# Redesigning a nanobody against a bacterial haloacid dehalogenase

Target, a bacterial haloacid dehalogenase: MSIKNIIFDLGGVILEIDYRRTYDAFHKLGASNLDKLYSSLAQDVFFDDFETGKITSELFRATINDRLNIKVSDNQFDNAWNAMLVDLPRDRLELIKSLQKKYKVFLLSNANAIHIDAVFSMCHQLYGFNVFQDYFDKDYYSYQIGKRKPHPEAFLHVMHENKIQANETLFVDDVLQNIQGAQCVDLHVMHIDKNRSIFNVVDFL

Starting nanobody, numbered sequentially along the chain: EVQLVESGGGLVQAGGSLRLSCVASGITVSTSLLAWYRQPPGNERDWVATIGRRRIVYADSVKGRFTVSRDNAKNTLYLQMNSLEPEDTATYYCWDYLSKIWGQGTLVTVSS

Co-folded model of the target and the binder:
């Protein structure tokens, strides 16, 4: 087995996420029924549509304001929505940069436009440039390509556009369903959990 | 030369079950990357499930209710649909990723 390519997830792998921060932020804005919103997030086509670009940020904000019984400005909304974005640690990015010397490295993230704008702003604030354009051969975001994990088309899109083979490619993600989706298209996988971080990737190469 | 033929659709009451079949020719079901899709009336085709060599992956809307399987001797892909809801009403298609061939579809109607 000879790995030539690596596809990384963003959230929970490179980017530190804390969902409680977004919960607390909306609670401070006067939102009610946050627990019901959370359960709806897991099984709600509306959130999938936002992550595949079928719903604009304006419609998303308006709909969530209505569901939470609040009327906040776009800036207040985005500050609460983006609160879960904690940190983009340098040591994880340096690992990725070092892997680029030997491997083609890609990013495939289930994401929405509001979060990714904030991630790019965080990246510029922390490092002075867009590390995703420099440290990855190509970065992919579900809302831009119209395809999300674990749907096989998301993985196939990356492989076909870059002419890479599944049997030479390692996919790294912390969400079990996405790992299963990648296995469905014969990608090699590394599931990140409590006992394994992105720094274990060298054991899979 | 690749052909996929769906069957087993029909009318069923909510809470009921149906099993759909997709008979393949020109490909070998046991080694192919195959999917079920569905098209609700007046809407785009939605992904339902995909079966690869080692794994099956399901859309969240059907997980736990639908099961994909195959019979290699009959070169047939199956979709077992349980606990059907009116929202499951659609024309169901099988799809081969490599050849990019759709079947003709089979209509499932779930009444309340």
């Amino acid at each position: 087995m000879s790995i030539k390519n690596i596809i990384f997830d963003l959230g929970g792998v490179i980017l530190e996420i804390d969902y409680r921060r977004t919960y607390d932020a909306f609670h401070k804005l006067g939102a009610s029924n946050l627990d019901k919103l959370y359960s709806s997030l897991a099984q709600d086509v509306f959130f999938d549509d936002f992550e595949t670009g079928k719903i604009t940020s304006e419609l998303f904000r308006a709909t969530i304001n209505d569901r939470l019984n609040i009327k906040v400005s776009d800036n207040q909304f985005d500050n609460a929505w983006n609160a879960m974005l904690v940190d983009l640690p340098r040591d994880r990015l340096e690992l990725i940069k070092s892997l680029q010397k030997k491997y083609k490295v890609f990013l495939l993230s289930n994401a929405n436009a509001i979060h990714i704008d904030a991630v790019f702003s965080m990246c510029h604030q922390l490092y002075g440039f867009n590390v995703f354009q420099d440290y990855f051969d190509k970065d992919y975001y579900s809302y831009q390509i119209g395809k999300r994990k674990p749907h096989p088309e998301a993985f196939l899109h990356v492989m076909h556009e870059n002419k890479i083979q599944a049997n030479e490619t390692l996919f790294v993600d912390d969400v079990l369903q996405n790992i299963q989706g990648a296995q469905c298209v014969d990608l090699h996988v590394m599931h990140i959990d409590k006992n394994r971080s992105i720094f274990n990737v060298v054991d899979f190469l | 030369e690749v052909q996929l033929v769906e069957s087993g659709g029909g009318l069923v009451q909510a809470g009921g079950s149906l099993r759909l079949s997709c008979v393949a020719s020109g490909i070998t079901v046991s080694t192919s990357l195959l999917a079920w899709y569905r098209q609700p009336p007046g809407n785009e085709r939605d992904w339902v499930a995909t079966i690869g060599r080692r794994r099956i992956v399901y859309a969240d809307s059907v997980k736990g209710r639908f099961t994909v399987s195959r019979d290699n001797a009959k070169n047939t892909l199956y979709l077992q649909m349980n606990s059907l809801e009116p929202e499951d009403t659609a024309t169901y298609y099988c799809w081969d990723y490599l050849s990019k061939i759709w079947g003709q579809g089979t209509l499932v109607t779930v009444s309340s």

All structures and outcomes here are computed predictions that have not been verified by measurement.

## 1. Positions 56 and 98

The first mutant changed I to K at position 56 in CDR2 and L to D at position 98 in CDR3, where neither old residue had a lasting target contact. The pair was computed to be favorable and became the parent. The new residues also stayed clear of the target, so direct contacts did not explain the gain.

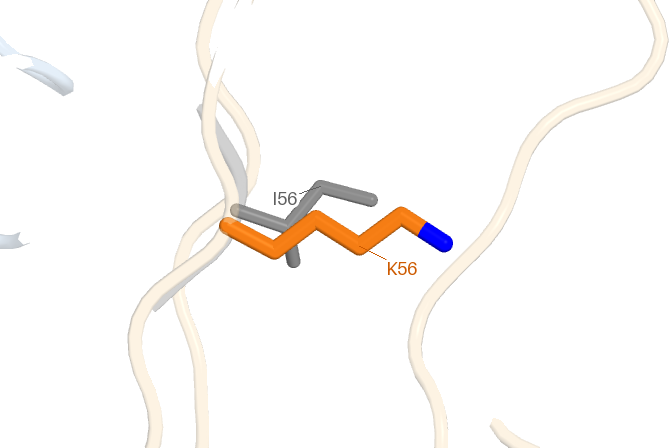
I to K at position 56, with the old side chain gray and the new one orange; target residues, blue in other close-ups, are too distant to appear. Dashes in these pictures mark polar contacts in a single prediction; some don't hold up in repeat predictions, and the text doesn't count them.

## 2. Positions 50, 52, 57 and 58

Four CDR2 substitutions came together: T to I at position 50, G to N at 52, V to L at 57 and Y to F at 58. T50 and V57 had rested against the target's P152 and C184, with V57 also reaching P150 and G181; the other two only grazed the target. This mutant was computed to be strongly unfavorable and had no reliable binding pose. Added bulk may have crowded a close fit.

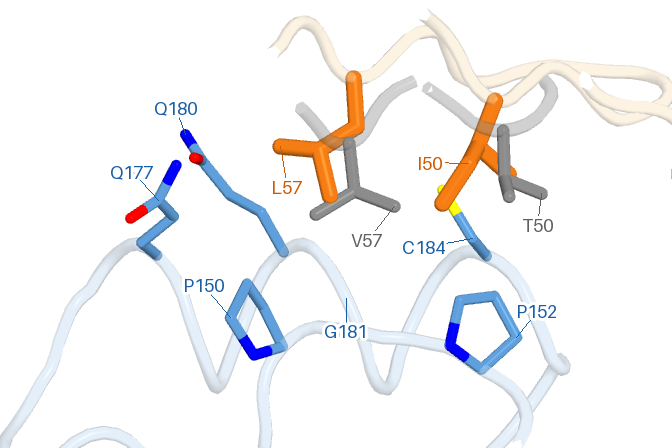
V to L at position 57 and T to I at 50, near target P150, P152 and C184.

## 3. Positions 33, 55, 56 and 57

This mutant changed L to H at position 33, R to Y at 55, K to G at 56 and V to Y at 57. L33, R55 and V57 had all met the target's C184, and R55 hydrogen-bonded to its Q183. The set was computed to be very unfavorable. No dependable pose emerged, perhaps because three new rings competed for space.

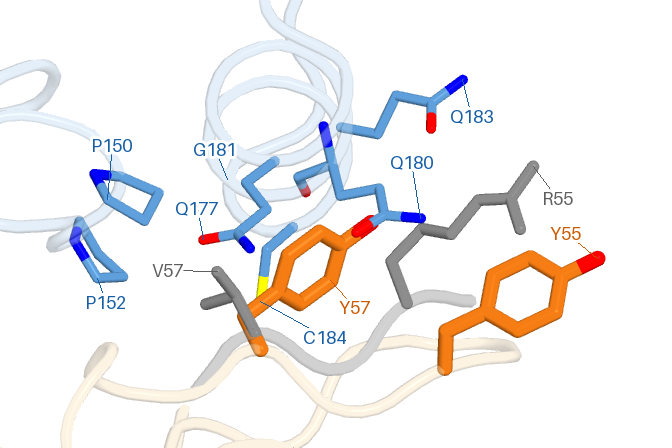
V to Y at position 57 and R to Y at 55, overlaid on the parent's pose near target Q180, Q183 and C184.

## 4. Positions 52 and 95

G to N at position 52 was paired with W to K at 95. The old residues had brushed the target's C184 and E153, respectively. Together the substitutions were computed to be highly unfavorable, leaving the pose uncertain. Such faint contacts offered little explanation.

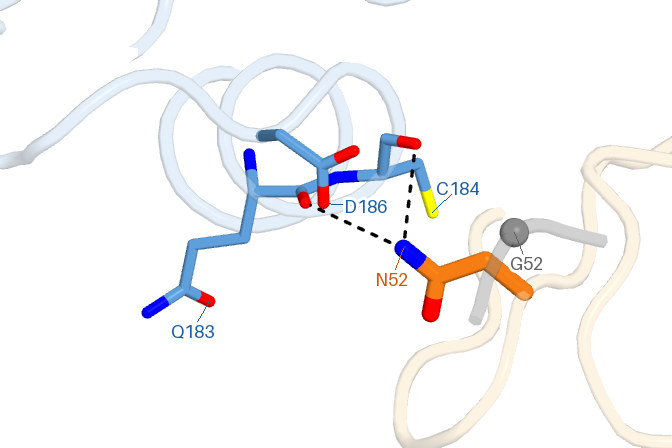
G to N at position 52, near target Q183, C184 and D186.

## 5. Positions 57 and 97

V to Y at position 57 returned, with Y to F at 97. V57 had occupied the patch around the target's P150 and G181, while Y97 lay against its P152, E153 and L156. The result was computed to be strongly unfavorable, without a credible pose. Either the larger residue at 57 or the missing hydroxyl at 97 could have contributed.

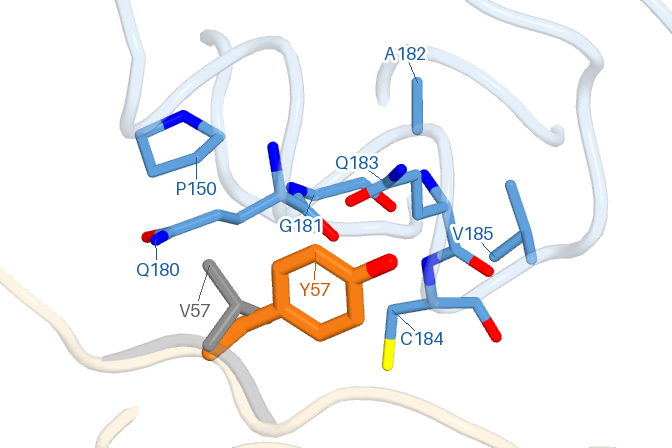
V to Y at position 57, overlaid on the parent's pose near target P150, G181 and C184.

## 6. Positions 55 and 97

R to G at position 55 removed the side chain bonded to the target's Q183, and Y to L at 97 replaced the ring beside its E153. The mutant was computed to be about neutral, and the parent stayed. L97 still touched the target's P152 and L156. The binder's Y37 gained a hydrogen bond to target E153, and its R53 a salt bridge to target D186, possibly offsetting the lost contacts.

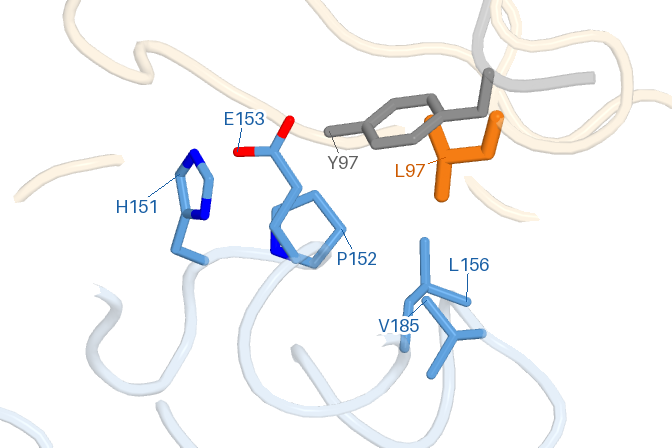
Y to L at position 97, near target P152, E153 and L156.

## 7. Positions 33 and 97

Here L became Y at position 33, beside the target's C184, and Y became H at 97, beside its P152 and L156. The combination was computed to be very unfavorable and could not be placed reliably. Polar groups may have suited this largely nonpolar patch poorly.

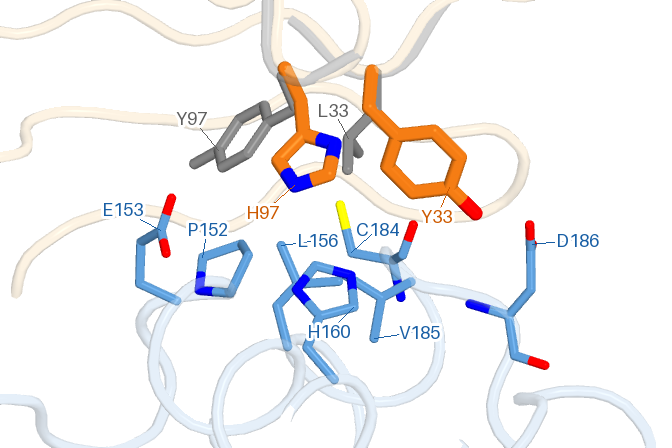
Y to H at position 97 and L to Y at 33, overlaid on the parent's pose near target P152, L156 and C184.

## 8. Positions 51 and 95

I to W at position 51 accompanied W to K at 95, replacing residues that skimmed the target's C184 and E153, respectively. This was computed to be unfavorable. K95 formed a salt bridge with target E153, while W51 remained marginal. The new charge pair may not have repaid the loss of an aromatic ring or the extra bulk at 51.

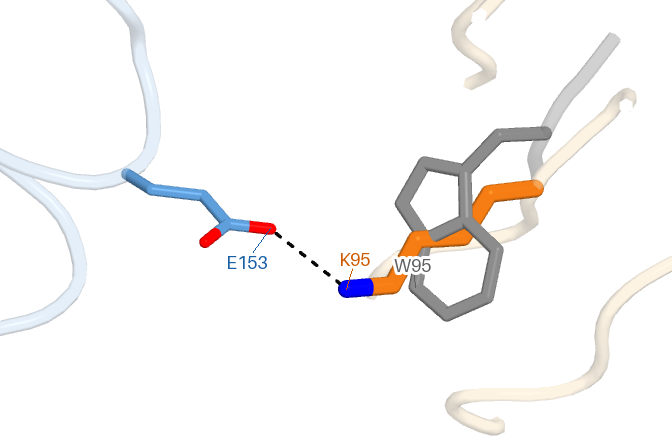
W to K at position 95, beside target E153.

## 9. Positions 54, 55, 57 and 98

The substitutions were R to K at position 54, R to G at 55, V to I at 57 and D to F at 98. Of the old residues, R55 and V57 had made the substantial contacts, around the target's C184. The mutant was computed to be strongly unfavorable. I57 reached the target's Q177 and Q180 but left C184, and the Q183 hydrogen bond vanished. The binder's Y37 and W47 lost packing with target H151 and P150, suggesting a shifted fit.

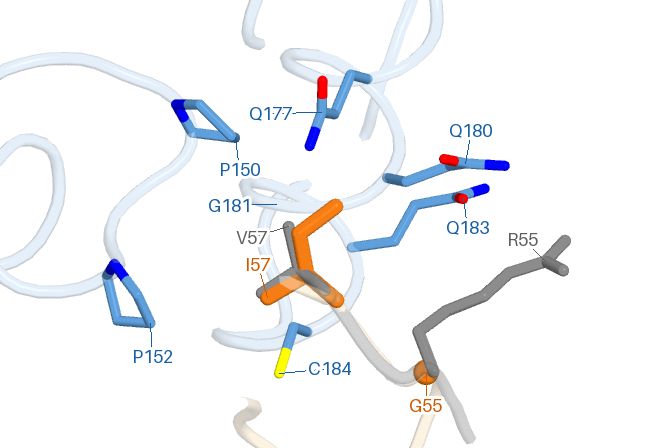
V to I at position 57 and R to G at 55, near target Q177, Q180, Q183 and C184.

## 10. Position 97

Y to E at position 97 alone replaced the ring lying against the target's P152, E153 and L156. It was computed to be highly unfavorable, with no trustworthy pose. A carboxylate would probably repel target E153 and be poorly accommodated by the nonpolar neighbors.

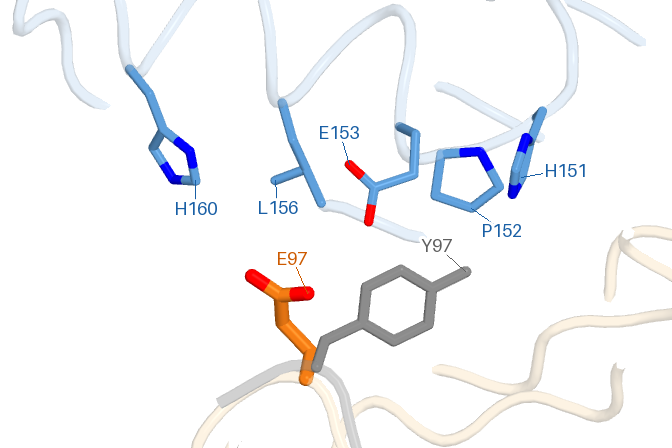
Y to E at position 97, overlaid on the parent's pose near target P152, E153 and L156.

## 11. Position 55

R to Q at position 55 shortened the side chain that touched the target's C184 and hydrogen-bonded to its Q183. This single substitution was computed to be favorable and gave the new parent. Q55 preserved both interactions and added packing against target Q180, while the binder's R53 gained a salt bridge to target D186. A compact, neutral amide seemed to suit this glutamine-rich helix.

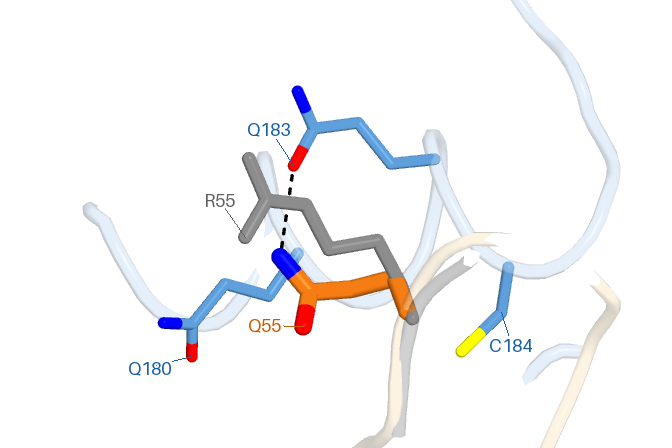
R to Q at position 55, near target Q180, Q183 and C184.

## 12. Positions 53 and 97

R to S at position 53 removed the partner of the target's D186, and Y to F at 97 removed a hydroxyl from the ring beside its E153. The pair was computed to be very unfavorable, and its pose was unresolved. Losing the salt bridge was a plausible cause, though F97 had also appeared in mutant 5.

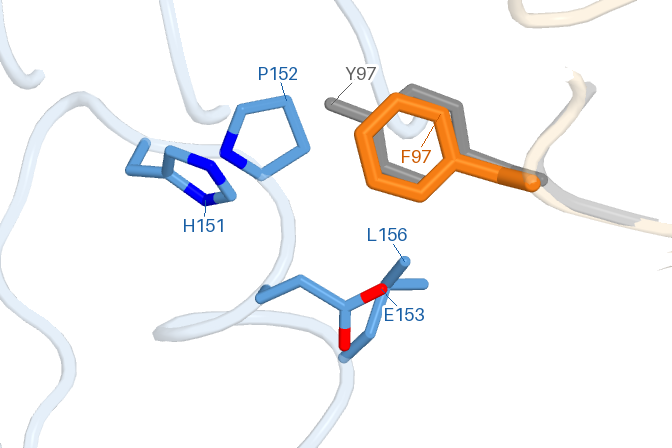
Y to F at position 97, near target P152, E153 and L156.

## 13. Position 55

Q to M at position 55 replaced the amide bonded to the target's Q183. By itself, it was computed to be strongly unfavorable and yielded no convincing pose. Glycine had been tolerated in mutant 6, so the lost hydrogen bond was probably only part of the cause; methionine may also have fitted poorly among polar neighbors.

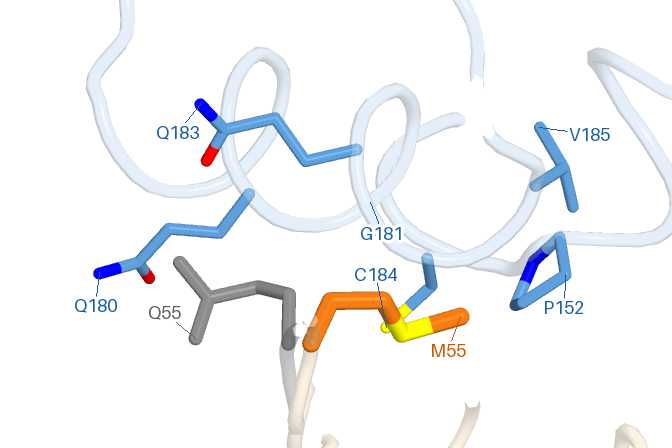
Q to M at position 55, overlaid on the parent's pose near target Q180, Q183 and C184.

## 14. Positions 33, 55, 58 and 97

This mutant changed L to F at position 33, Q to G at 55, Y to L at 58 and Y to P at 97. L33 and Y58 had made only glancing contacts, whereas Q55 bonded to the target's Q183 and Y97 covered its P152, E153 and L156. The set was computed to be favorable and was carried forward.

F33 nestled against the target's L156 and V185, perhaps using room freed by the smaller P97. L58 made a backbone hydrogen bond to target Q177, and the binder's Y37 switched its hydrogen bond from target H151 to E153. No substitution could be credited individually.

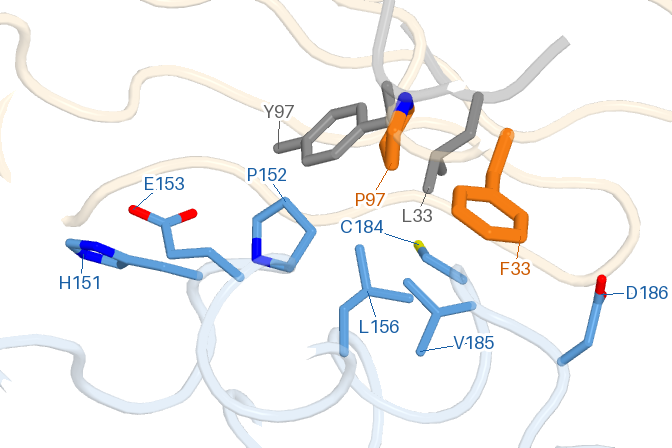
L to F at position 33 and Y to P at 97, near target P152, L156 and V185.

## 15. Positions 55 and 95

G to Q at position 55 came with W to F at 95. G55 had scarcely reached the target's C184, while W95 now leaned on its P152 and E153. Computed to be favorable, both substitutions were kept. Q55 regained its hydrogen bond to target Q183 and its packing with Q180 and C184, and F95 retained contact with E153. Mutant 11 made glutamine a likely contributor, but neither change was isolated here.

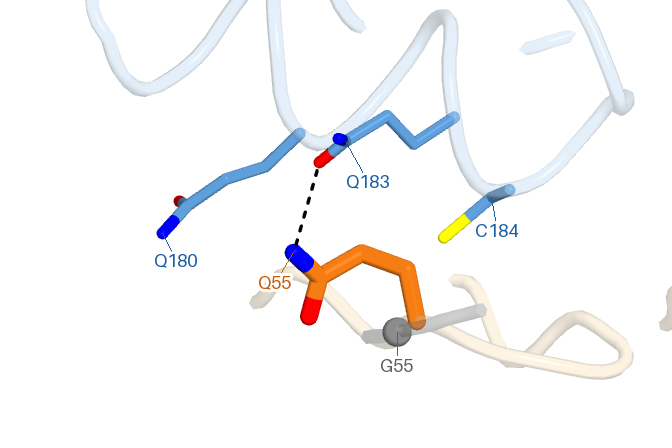
G to Q at position 55, near target Q180, Q183 and C184.

## What the predictions favor

Mutant 15 was the best design, computed to be far more favorable than the start, with a confidently modelled interface. It carried F33, Q55, K56, L58, F95, P97 and D98.

Final sequence: EVQLVESGGGLVQAGGSLRLSCVASGITVSTSFLAWYRQPPGNERDWVATIGRRQKVLADSVKGRFTVSRDNAKNTLYLQMNSLEPEDTATYYCFDPDSKIWGQGTLVTVSS

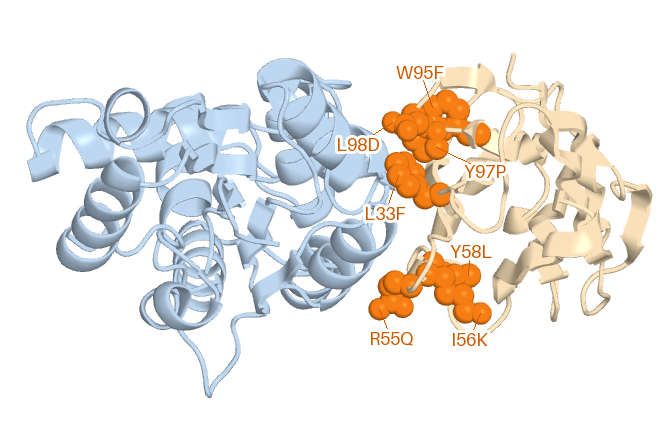
The final complex, with the target pale blue, the binder pale orange and the substituted side chains as orange spheres.

The predictions favored glutamine at binder position 55, facing the target's Q180, Q183 and C184. They also favored nonpolar cover for the target's P152, L156 and V185, supplied by F33 and P97 together, and an aromatic residue at 95 against its E153. The binder's compact T50 and V57 lay along the target's Q177 to C184 stretch, with L58 and D60 hydrogen-bonding to Q177. In the framework, Y37 bonded to target E153, W47 covered target P150 and H151, and E44 formed a salt bridge with target K54.

The clearest things to avoid were glutamate at binder position 97 and methionine at 55, each strongly unfavorable alone. Larger residues at 57, polar rings at 33, asparagine at 52, lysine at 95 and phenylalanine at 97 appeared only in unfavorable combinations, so the predictions argued against them less firmly.